# Changing a minibinder against a DUF7768 protein

The target is a bacterial DUF7768 domain-containing protein.

Target sequence: MKKKTVFIAHPIKGDVQDNAKKVLEICKRIHTRNIIPIAPYLVSIQYLDDEIREDRELGIEANLEAFHRKYIDELWLFGDRISPGMEQEVLLAFKFNIPVIPKTDETKRDFIKFMLDNNQAE

Starting binder sequence: MSAAERRRKLMREAFKPVRKVLRRLLKVGERVKAAGEYSEEDLKELEKIKKEFPEAIKEASKFGNEPQVRRYKQLFEFLVEEYLQ

Co-folded model of the target and the binder:
């Protein structure tokens, strides 16, 4: 069975530490010999302040670099919504022909809405 | 209107029939999932959707937006898997 690298997308803004813990729990649950979860933003939030514009821009840039490096096989969506940051990841995944897979009822509903709304190309 | 804005508007219009067929598929899927079974009406509508979706995609693709075509094909497969499997 082929190993795959899976980008774990989850809302972070707001309660950053609580959301980071949720992502870690998700990664623990799905990490197997054949599934390698990644979440670069978990590292960046340790030393970059999202409330500072320059830090936020650096963190976003670092997080999306994985897509540009073609390291990601699939994008999995978790959490209670598709946040604006996650929308950027979805659009980049589409650009690079990376499958986008919502994993929660809420992200499934938001994914359908996002795809059927006319503005996603922005 | 800038060239970029004009292009985005053309894309929205070109794919409007595709979105309409996908919304119909979503509506049937929601009905079937709520009922736990297919009605004769649901089956007839699904047959129409199966014919109409490739035609809508073919027509919209004349504007050459391959990423958008891929997105809507993926959504079609997702809706079938989630609601009709």
């Amino acid at each position: 069975m082929k190993k795959k690298t899976v980008f774990i997308a989850h809302p972070i803004k707001g309660d950053v530490q609580d959301n980071a813990k949720k992502v870690l729990e998700i990664c623990k649950r799905i990490h197997t010999r054949n599934i390698i979860p990644i979440a670069p933003y978990l590292v960046s939030i340790q030393y970059l302040d999202d409330e500072i514009r320059e830090d936020r821009e650096l963190g976003i840039e670092a997080n999306l670099e994985a897509f540009h490096r073609k390291y990601i096989d699939e994008l999995w969506l978790f959490g209670d919504r598709i946040s604006p940051g996650m929308e950027q990841e979805v659009l980049l995944a589409f650009k690079f022909n990376i499958p986008v897979i919502p994993k929660t009822d809420e992200t499934k509903r938001d994914f359908i809405k996002f795809m059927l709304d006319n503005n996603q190309a922005e | 209107m800038s060239a970029a804005e004009r292009r985005r508007k053309l894309m929205r219009e070109a794919f409007k029939p595709v979105r309409k067929v996908l919304r119909r598929l979503l509506k049937v899927g929601e009905r079937v999932k709520a009922a736990g079974e297919y009605s004769e009406e649901d089956l007839k509508e699904l047959e129409k959707i199966k014919k109409e979706f490739p035609e809508a995609i073919k027509e919209a693709s004349k504007f050459g937006n391959e990423p958008q075509v891929r997105r809507y094909k993926q959504l079609f497969e997702f809706l079938v898997e989630e609601y009709l499997q």

Every structure here, and every verdict on whether a change strengthens, weakens or maintains binding, is computed rather than measured.

## Trial 1

With the starting design as the reference, what happens on changing Glu82 to Val in binder helix 3?

Result: The predicted effect is positive. Glu82 forms a salt bridge with the target's Lys108. Valine gives that up but rests against both Lys108 and Arg109, whose long hydrocarbon stems may suit a nonpolar neighbour. Elsewhere, binder Arg71 gains a hydrogen bond to the backbone of target Phe94, so the benefit need not be purely local. This variant becomes the reference.

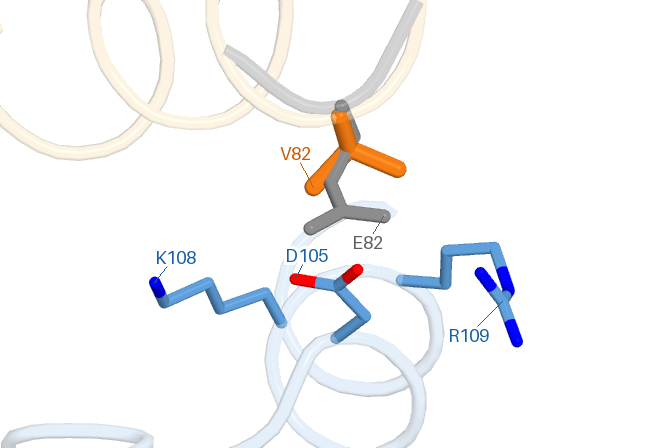
Glu82 to Val near target Asp105, Lys108 and Arg109, with the old binder laid onto the new pose, the old side chain gray, the new one orange and target residues blue. Here and below, any dashes link polar atoms that lie close in one sampled model; only those that persist from model to model count as bonds in the text.

## Trial 2

How does helix 3 respond to changing Gln74 to Asp?

Result: The change has a negative predicted effect. Glutamine hydrogen-bonds to the backbone of target Val100, whereas aspartate finds no lasting partner, and binder Leu75 and Phe78 both lose touch with target Phe111. A short, charged side chain is probably a poor match for this largely nonpolar patch. Gln74 stays.

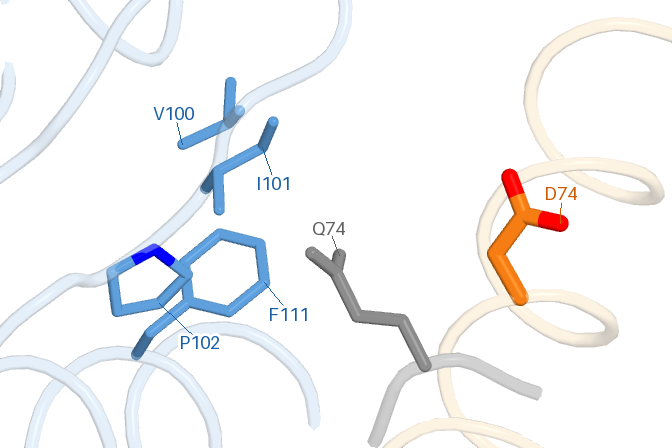
Gln74 to Asp, with target Val100, Ile101, Pro102 and Phe111.

## Trial 3

What follows from changing Arg71 to Leu, one turn earlier on the same helix?

Result: The predicted effect is negative. Arginine lies against target Phe94 and Met115 and hydrogen-bonds to the Phe94 backbone. Leucine keeps Met115 and picks up Phe111, but loses Phe94 altogether. Its side chain cannot donate a hydrogen bond, which may account for the setback. The reference keeps Arg71.

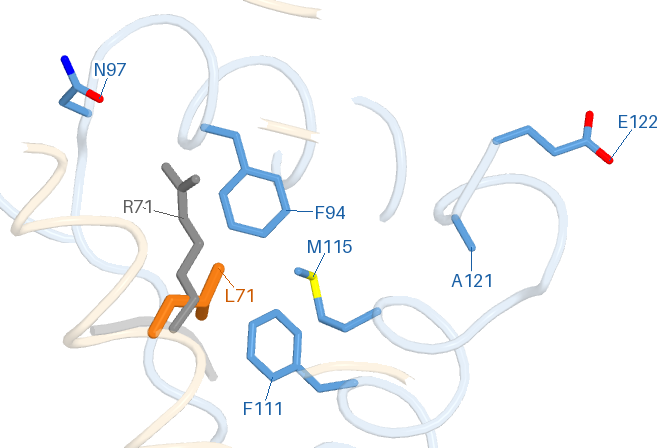
Arg71 to Leu among target residues including Phe94, Phe111 and Met115.

## Trial 4

Over on binder helix 1, what does changing Leu22 to Phe do?

Result: Here the predicted effect is strongly negative. Leu22 sits against target Leu116, but with phenylalanine the binder cannot be placed reliably on the target, so there are no new contacts to interpret. One possibility is that the ring is too bulky for the space leucine fills. Leu22 remains.

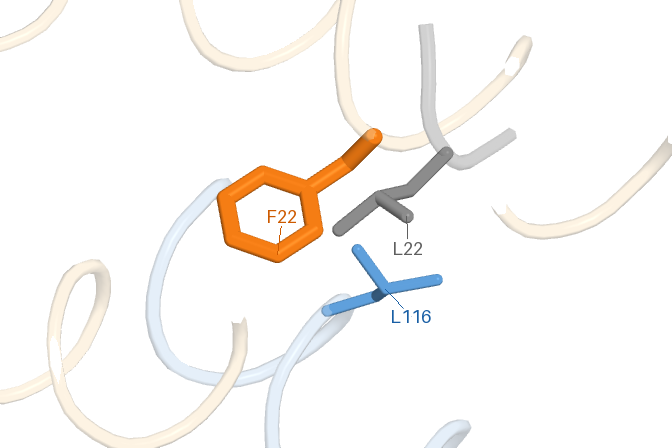
Leu22 to Phe, shown with target Leu116.

## Trial 5

What comes of changing Leu75 to Val, which shortens a side chain on helix 3?

Result: The shorter side chain has a positive predicted effect. Leucine contacts target Phe111, Ile112, Met115 and Leu116, and valine retains all but Leu116. Meanwhile binder Tyr72 gains a hydrogen bond to the backbone of target Met115, and binder Gln74 reaches target Phe111. Less bulk may let these neighbours settle against the target helix. Val75 joins Val82 in the reference.

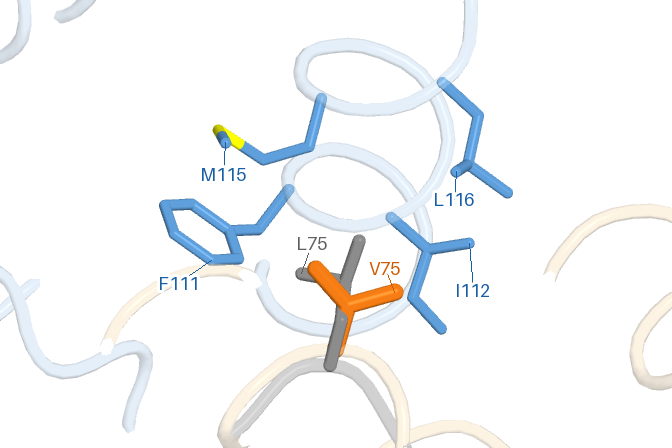
Leu75 to Val, with target Phe111, Ile112, Met115 and Leu116.

## Trial 6

How does the design fare on changing Met11 to Tyr in helix 1?

Result: The predicted effect is neutral. Methionine only grazes target Glu122, and tyrosine makes no consistent contact with the target, so there appears to be little at stake. The reference retains Met11.

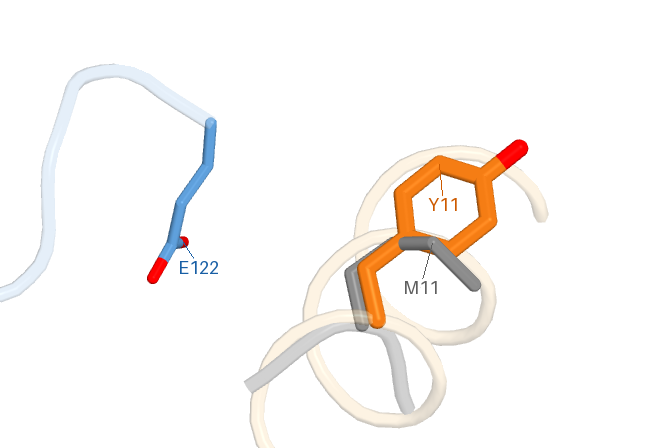
Met11 to Tyr, shown with target Glu122.

## Trial 7

What happens when a charge on helix 3 is removed by changing Glu81 to Gln?

Result: Removing it has essentially no predicted effect. Glutamate forms a salt bridge with target Lys108 but also lies near the negative charge of target Asp105. Glutamine hydrogen-bonds to Lys108 instead, so the lost attraction may be offset by the new bond and the relief of repulsion. Glu81 is kept.

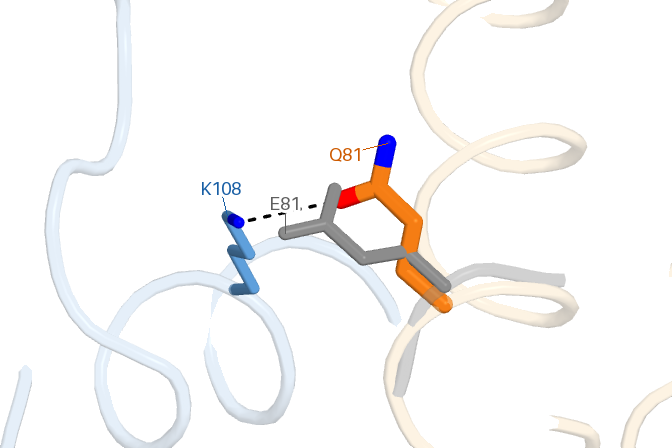
Glu81 to Gln beside target Lys108.

## Trial 8

And what about a shorter amide at that position, changing Glu81 to Asn?

Result: Again the predicted effect is neutral. Asparagine holds no steady contact with the target, dropping both the salt bridge to its Lys108 and the like-charge pairing with its Asp105. This suggests that the contacts of Glu81 bring little net benefit. The reference is unchanged.

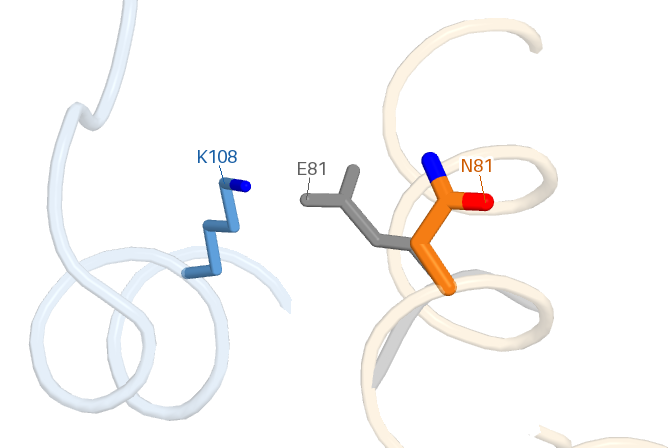
Glu81 to Asn, shown with target Lys108.

## Trial 9

In binder helix 2, what is the consequence of changing Glu40 to Pro?

Result: The predicted effect is negligible. Neither residue has a regular partner on the target. Proline often disrupts helices, but any such cost is not apparent in this prediction. Glu40 stays.

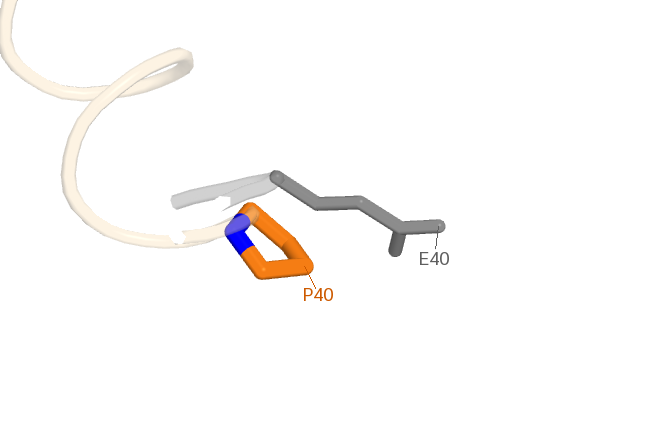
Glu40 to Pro, with no target residue near enough to be drawn.

## Trial 10

Back on helix 3, what does changing Gln68 to Asn bring?

Result: It brings a neutral predicted effect. Glutamine brushes target Met115 and Glu122, and asparagine brushes those two plus Ala121. With such faint contacts, the length of the amide seems to matter little. The change is not carried forward.

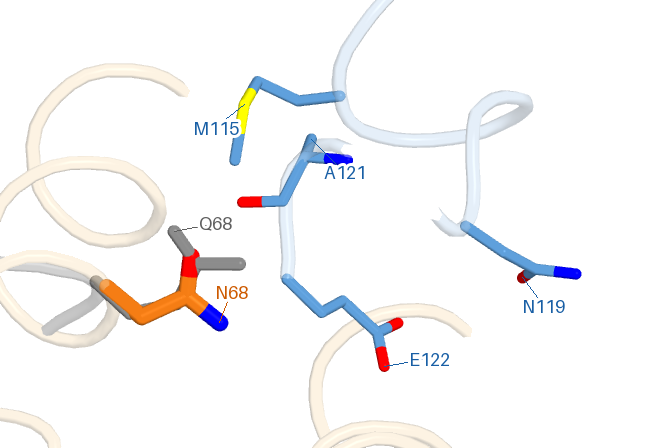
Gln68 to Asn, with target Met115, Asn119, Ala121 and Glu122.

## Trial 11

What should we expect from changing Arg23 to Asn on helix 1?

Result: There is no appreciable predicted effect. Arginine leans on target Leu116 and hydrogen-bonds to its backbone, while asparagine preserves only the packing. Binder Arg12 gains a salt bridge with target Glu122, so the lost bond may be either dispensable or compensated. Arg23 remains in the reference.

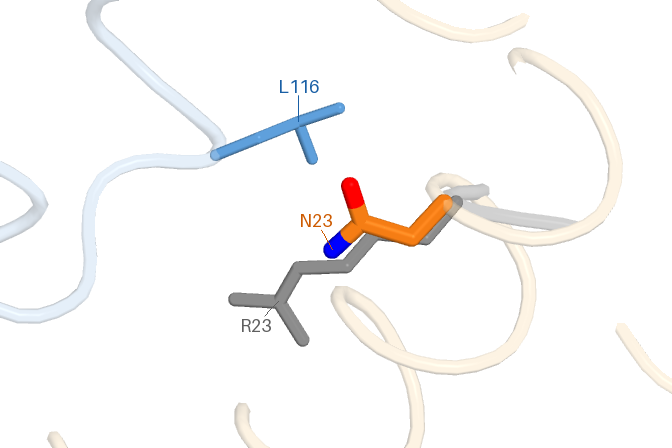
Arg23 to Asn beside target Leu116.

## Trial 12

How does a small polar residue do when we change Arg71 to Asn on helix 3?

Result: Its predicted effect is negative. Like leucine, asparagine touches target Phe111 and Met115 but loses both the packing and the backbone hydrogen bond at Phe94. Binder Gln74 also parts from target Phe111. Polarity alone seems insufficient without the reach of arginine, and Arg71 is retained.

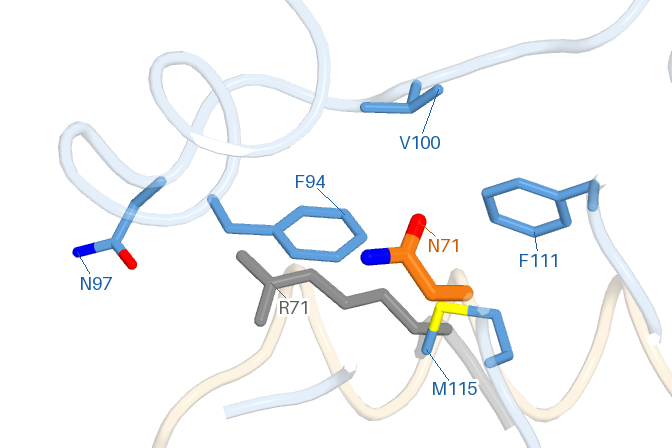
Arg71 to Asn, with target Phe94, Asn97, Val100, Phe111 and Met115.

## Trial 13

In a loop of the binder, what results from changing Asn65 to Tyr?

Result: The predicted effect is neutral. Asparagine is only just in contact with target Glu122, and the larger tyrosine establishes nothing lasting. An aromatic ring presumably adds little without a surface to lie on. Asn65 stays.

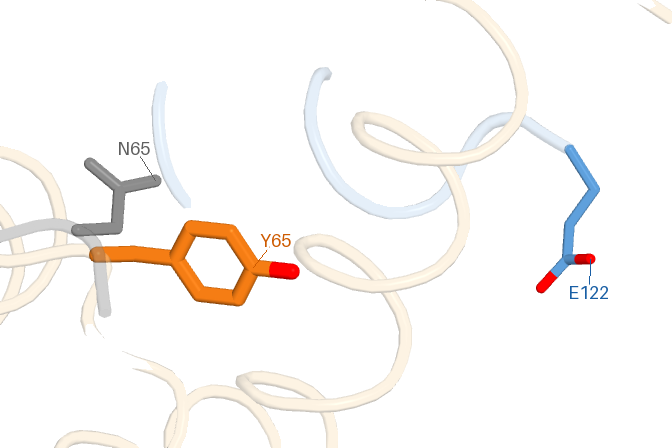
Asn65 to Tyr, shown with target Glu122.

## Trial 14

What happens when helix 3 trades an aromatic ring for a branched chain, changing Phe78 to Leu?

Result: The trade has a positive predicted effect. Both side chains nestle among target Pro102, Lys108, Phe111 and Ile112, so the partners alone do not explain it. Elsewhere, binder Arg19 gains a hydrogen bond to target Asn118 and binder Glu81 is no longer close to target Asp105, although binder Val75 loses target Phe111. Leucine may fit the same site in a way that seats the binder better. Leu78 enters the reference.

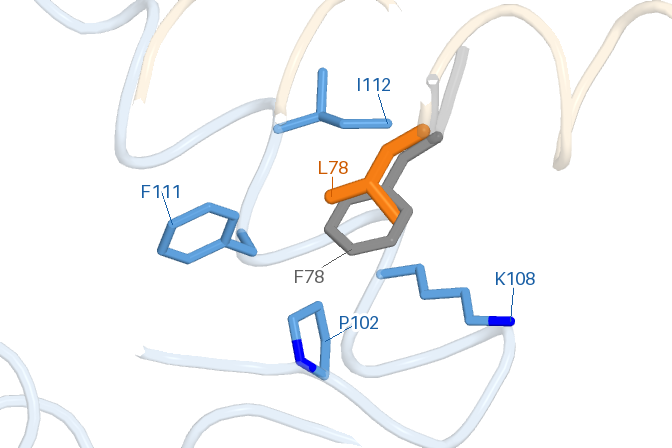
Phe78 to Leu, with target Pro102, Lys108, Phe111 and Ile112.

## Trial 15

Next door on the binder, what does changing Leu79 to Phe do?

Result: The predicted effect is negative. Either residue rests on target Ile112, and the variant even adds contacts, from binder Val75 to target Phe111 and from binder Tyr83 to target Ile112. These do not explain the outcome, though the ring might crowd its surroundings. The reference keeps Leu79.

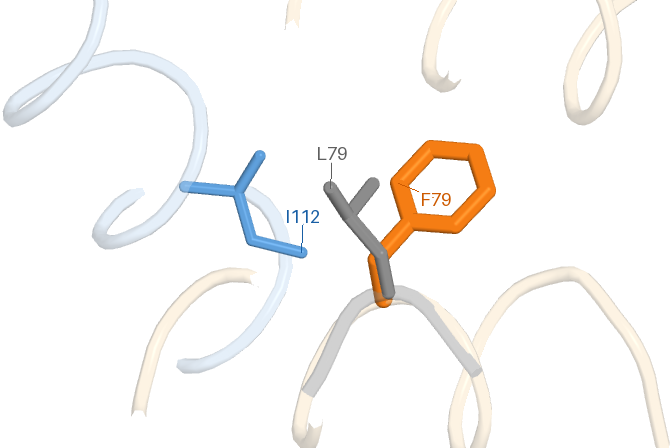
Leu79 to Phe beside target Ile112.

## Trial 16

What is the outcome of changing Arg71 to Val on helix 3?

Result: Valine has a negative predicted effect. It still touches target Phe94 and Met115, as arginine does, but lacks the hydrogen bond to the Phe94 backbone. Binder Arg19 and Tyr72 also lose their hydrogen bonds to the target. Leucine, asparagine and valine all forfeit the Phe94 bond, making it the likeliest reason the predictions prefer arginine. Arg71 stays.

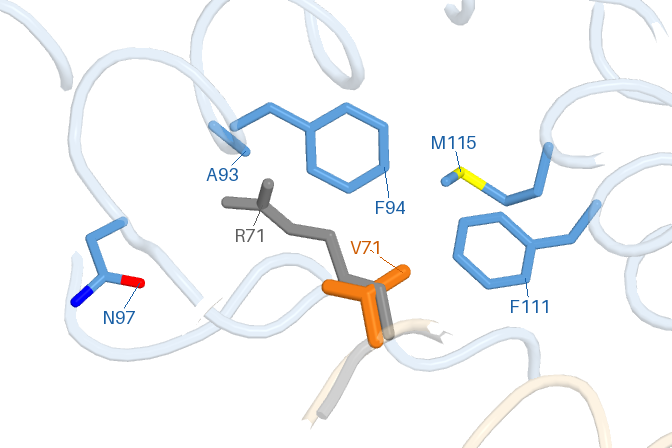
Arg71 to Val, with target Ala93, Phe94, Asn97, Phe111 and Met115.

## Trial 17

How does the binder respond to a nonpolar change on helix 3, Glu81 to Leu?

Result: The predicted effect is neutral. Leucine lies along target Lys108, as glutamate does, but without the salt bridge. Since glutamine and asparagine are also tolerated here, that charge pair appears optional. Glu81 remains.

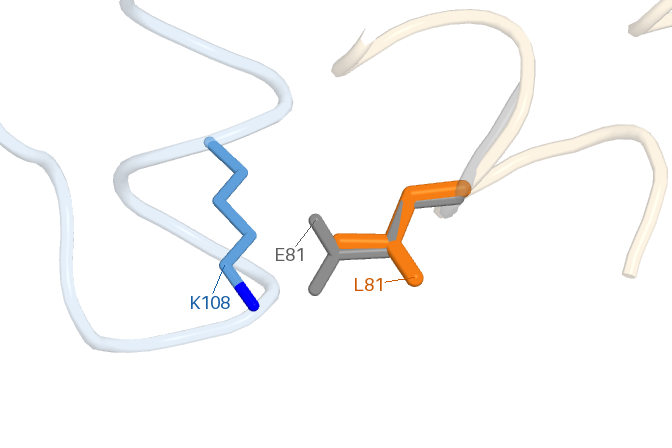
Glu81 to Leu beside target Lys108.

## Trial 18

On helix 1, what follows from changing Leu22 to Tyr?

Result: A large negative predicted effect follows. Tyrosine still meets target Leu116, as leucine does, but binder Arg19 loses its packing on that residue and binder Arg23 its hydrogen bond to that backbone. Binder Gln74 loses target Phe111 as well. With phenylalanine also faring badly, aromatic bulk at this position probably disturbs the wider fit. Leu22 is kept.

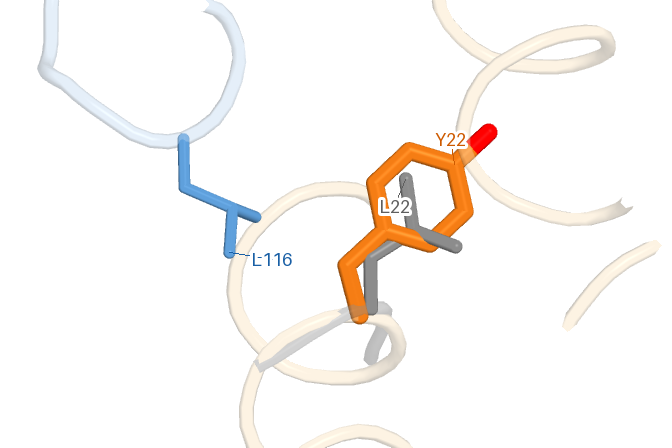
Leu22 to Tyr, shown with target Leu116.

## Trial 19

What happens on changing Gln74 to Leu in helix 3?

Result: The predicted effect comes out neutral. Glutamine bonds to the backbone of target Val100 and rests on Phe111, while leucine merely skims Val100, Pro102 and Phe111. Binder Val75 regains target Phe111, and binder Arg19 loses its bond to target Asn118. The Val100 hydrogen bond thus looks replaceable, suggesting that aspartate suffers from its charge or shortness. Gln74 stays.

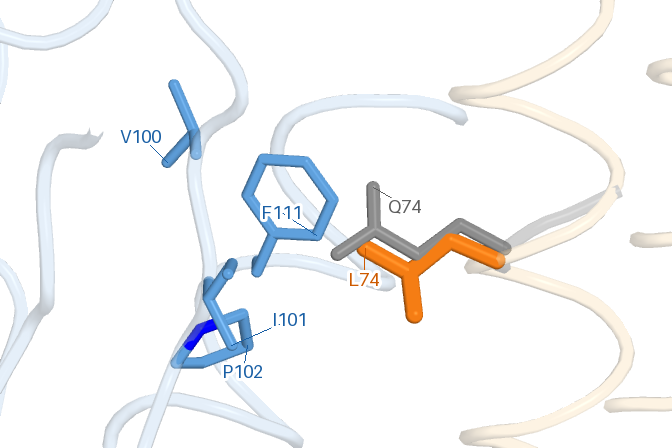
Gln74 to Leu, with target Val100, Ile101, Pro102 and Phe111.

## What the target wants from a binder

The best design overall combines Glu82 to Val, Leu75 to Val and Phe78 to Leu. Relative to the start, their joint predicted effect is strongly positive, and the interface is modelled with confidence.

Final binder sequence: MSAAERRRKLMREAFKPVRKVLRRLLKVGERVKAAGEYSEEDLKELEKIKKEFPEAIKEASKFGNEPQVRRYKQVFELLVEVYLQ

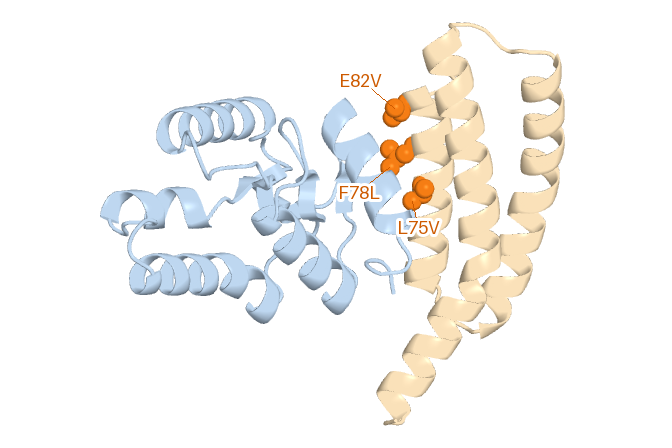
The whole final complex, with the target pale blue, the binder pale orange and the side chains that differ from the start as orange spheres.

The predictions favor compact aliphatic side chains along binder helix 3, facing the target helix that carries Lys108, Phe111, Ile112 and Met115. That means valine at binder positions 75 and 82 and leucine at 78 and 79. On helix 1, they favor Leu22 against target Leu116.

Among polar residues, the clearest predicted preference is for binder Arg71, which is long enough to hydrogen-bond to the backbone of target Phe94. Binder Tyr72 and Arg19 add modelled hydrogen bonds to target Met115 and Asn118 respectively, though neither is varied directly. Binder position 74 accepts glutamine or leucine, while 23, 81 and the outlying positions 11, 40, 65 and 68 tolerate the changes tried.

The predictions argue against aspartate at binder position 74, shorter replacements for Arg71, phenylalanine at 78 or 79 and, most strongly, an aromatic ring at 22.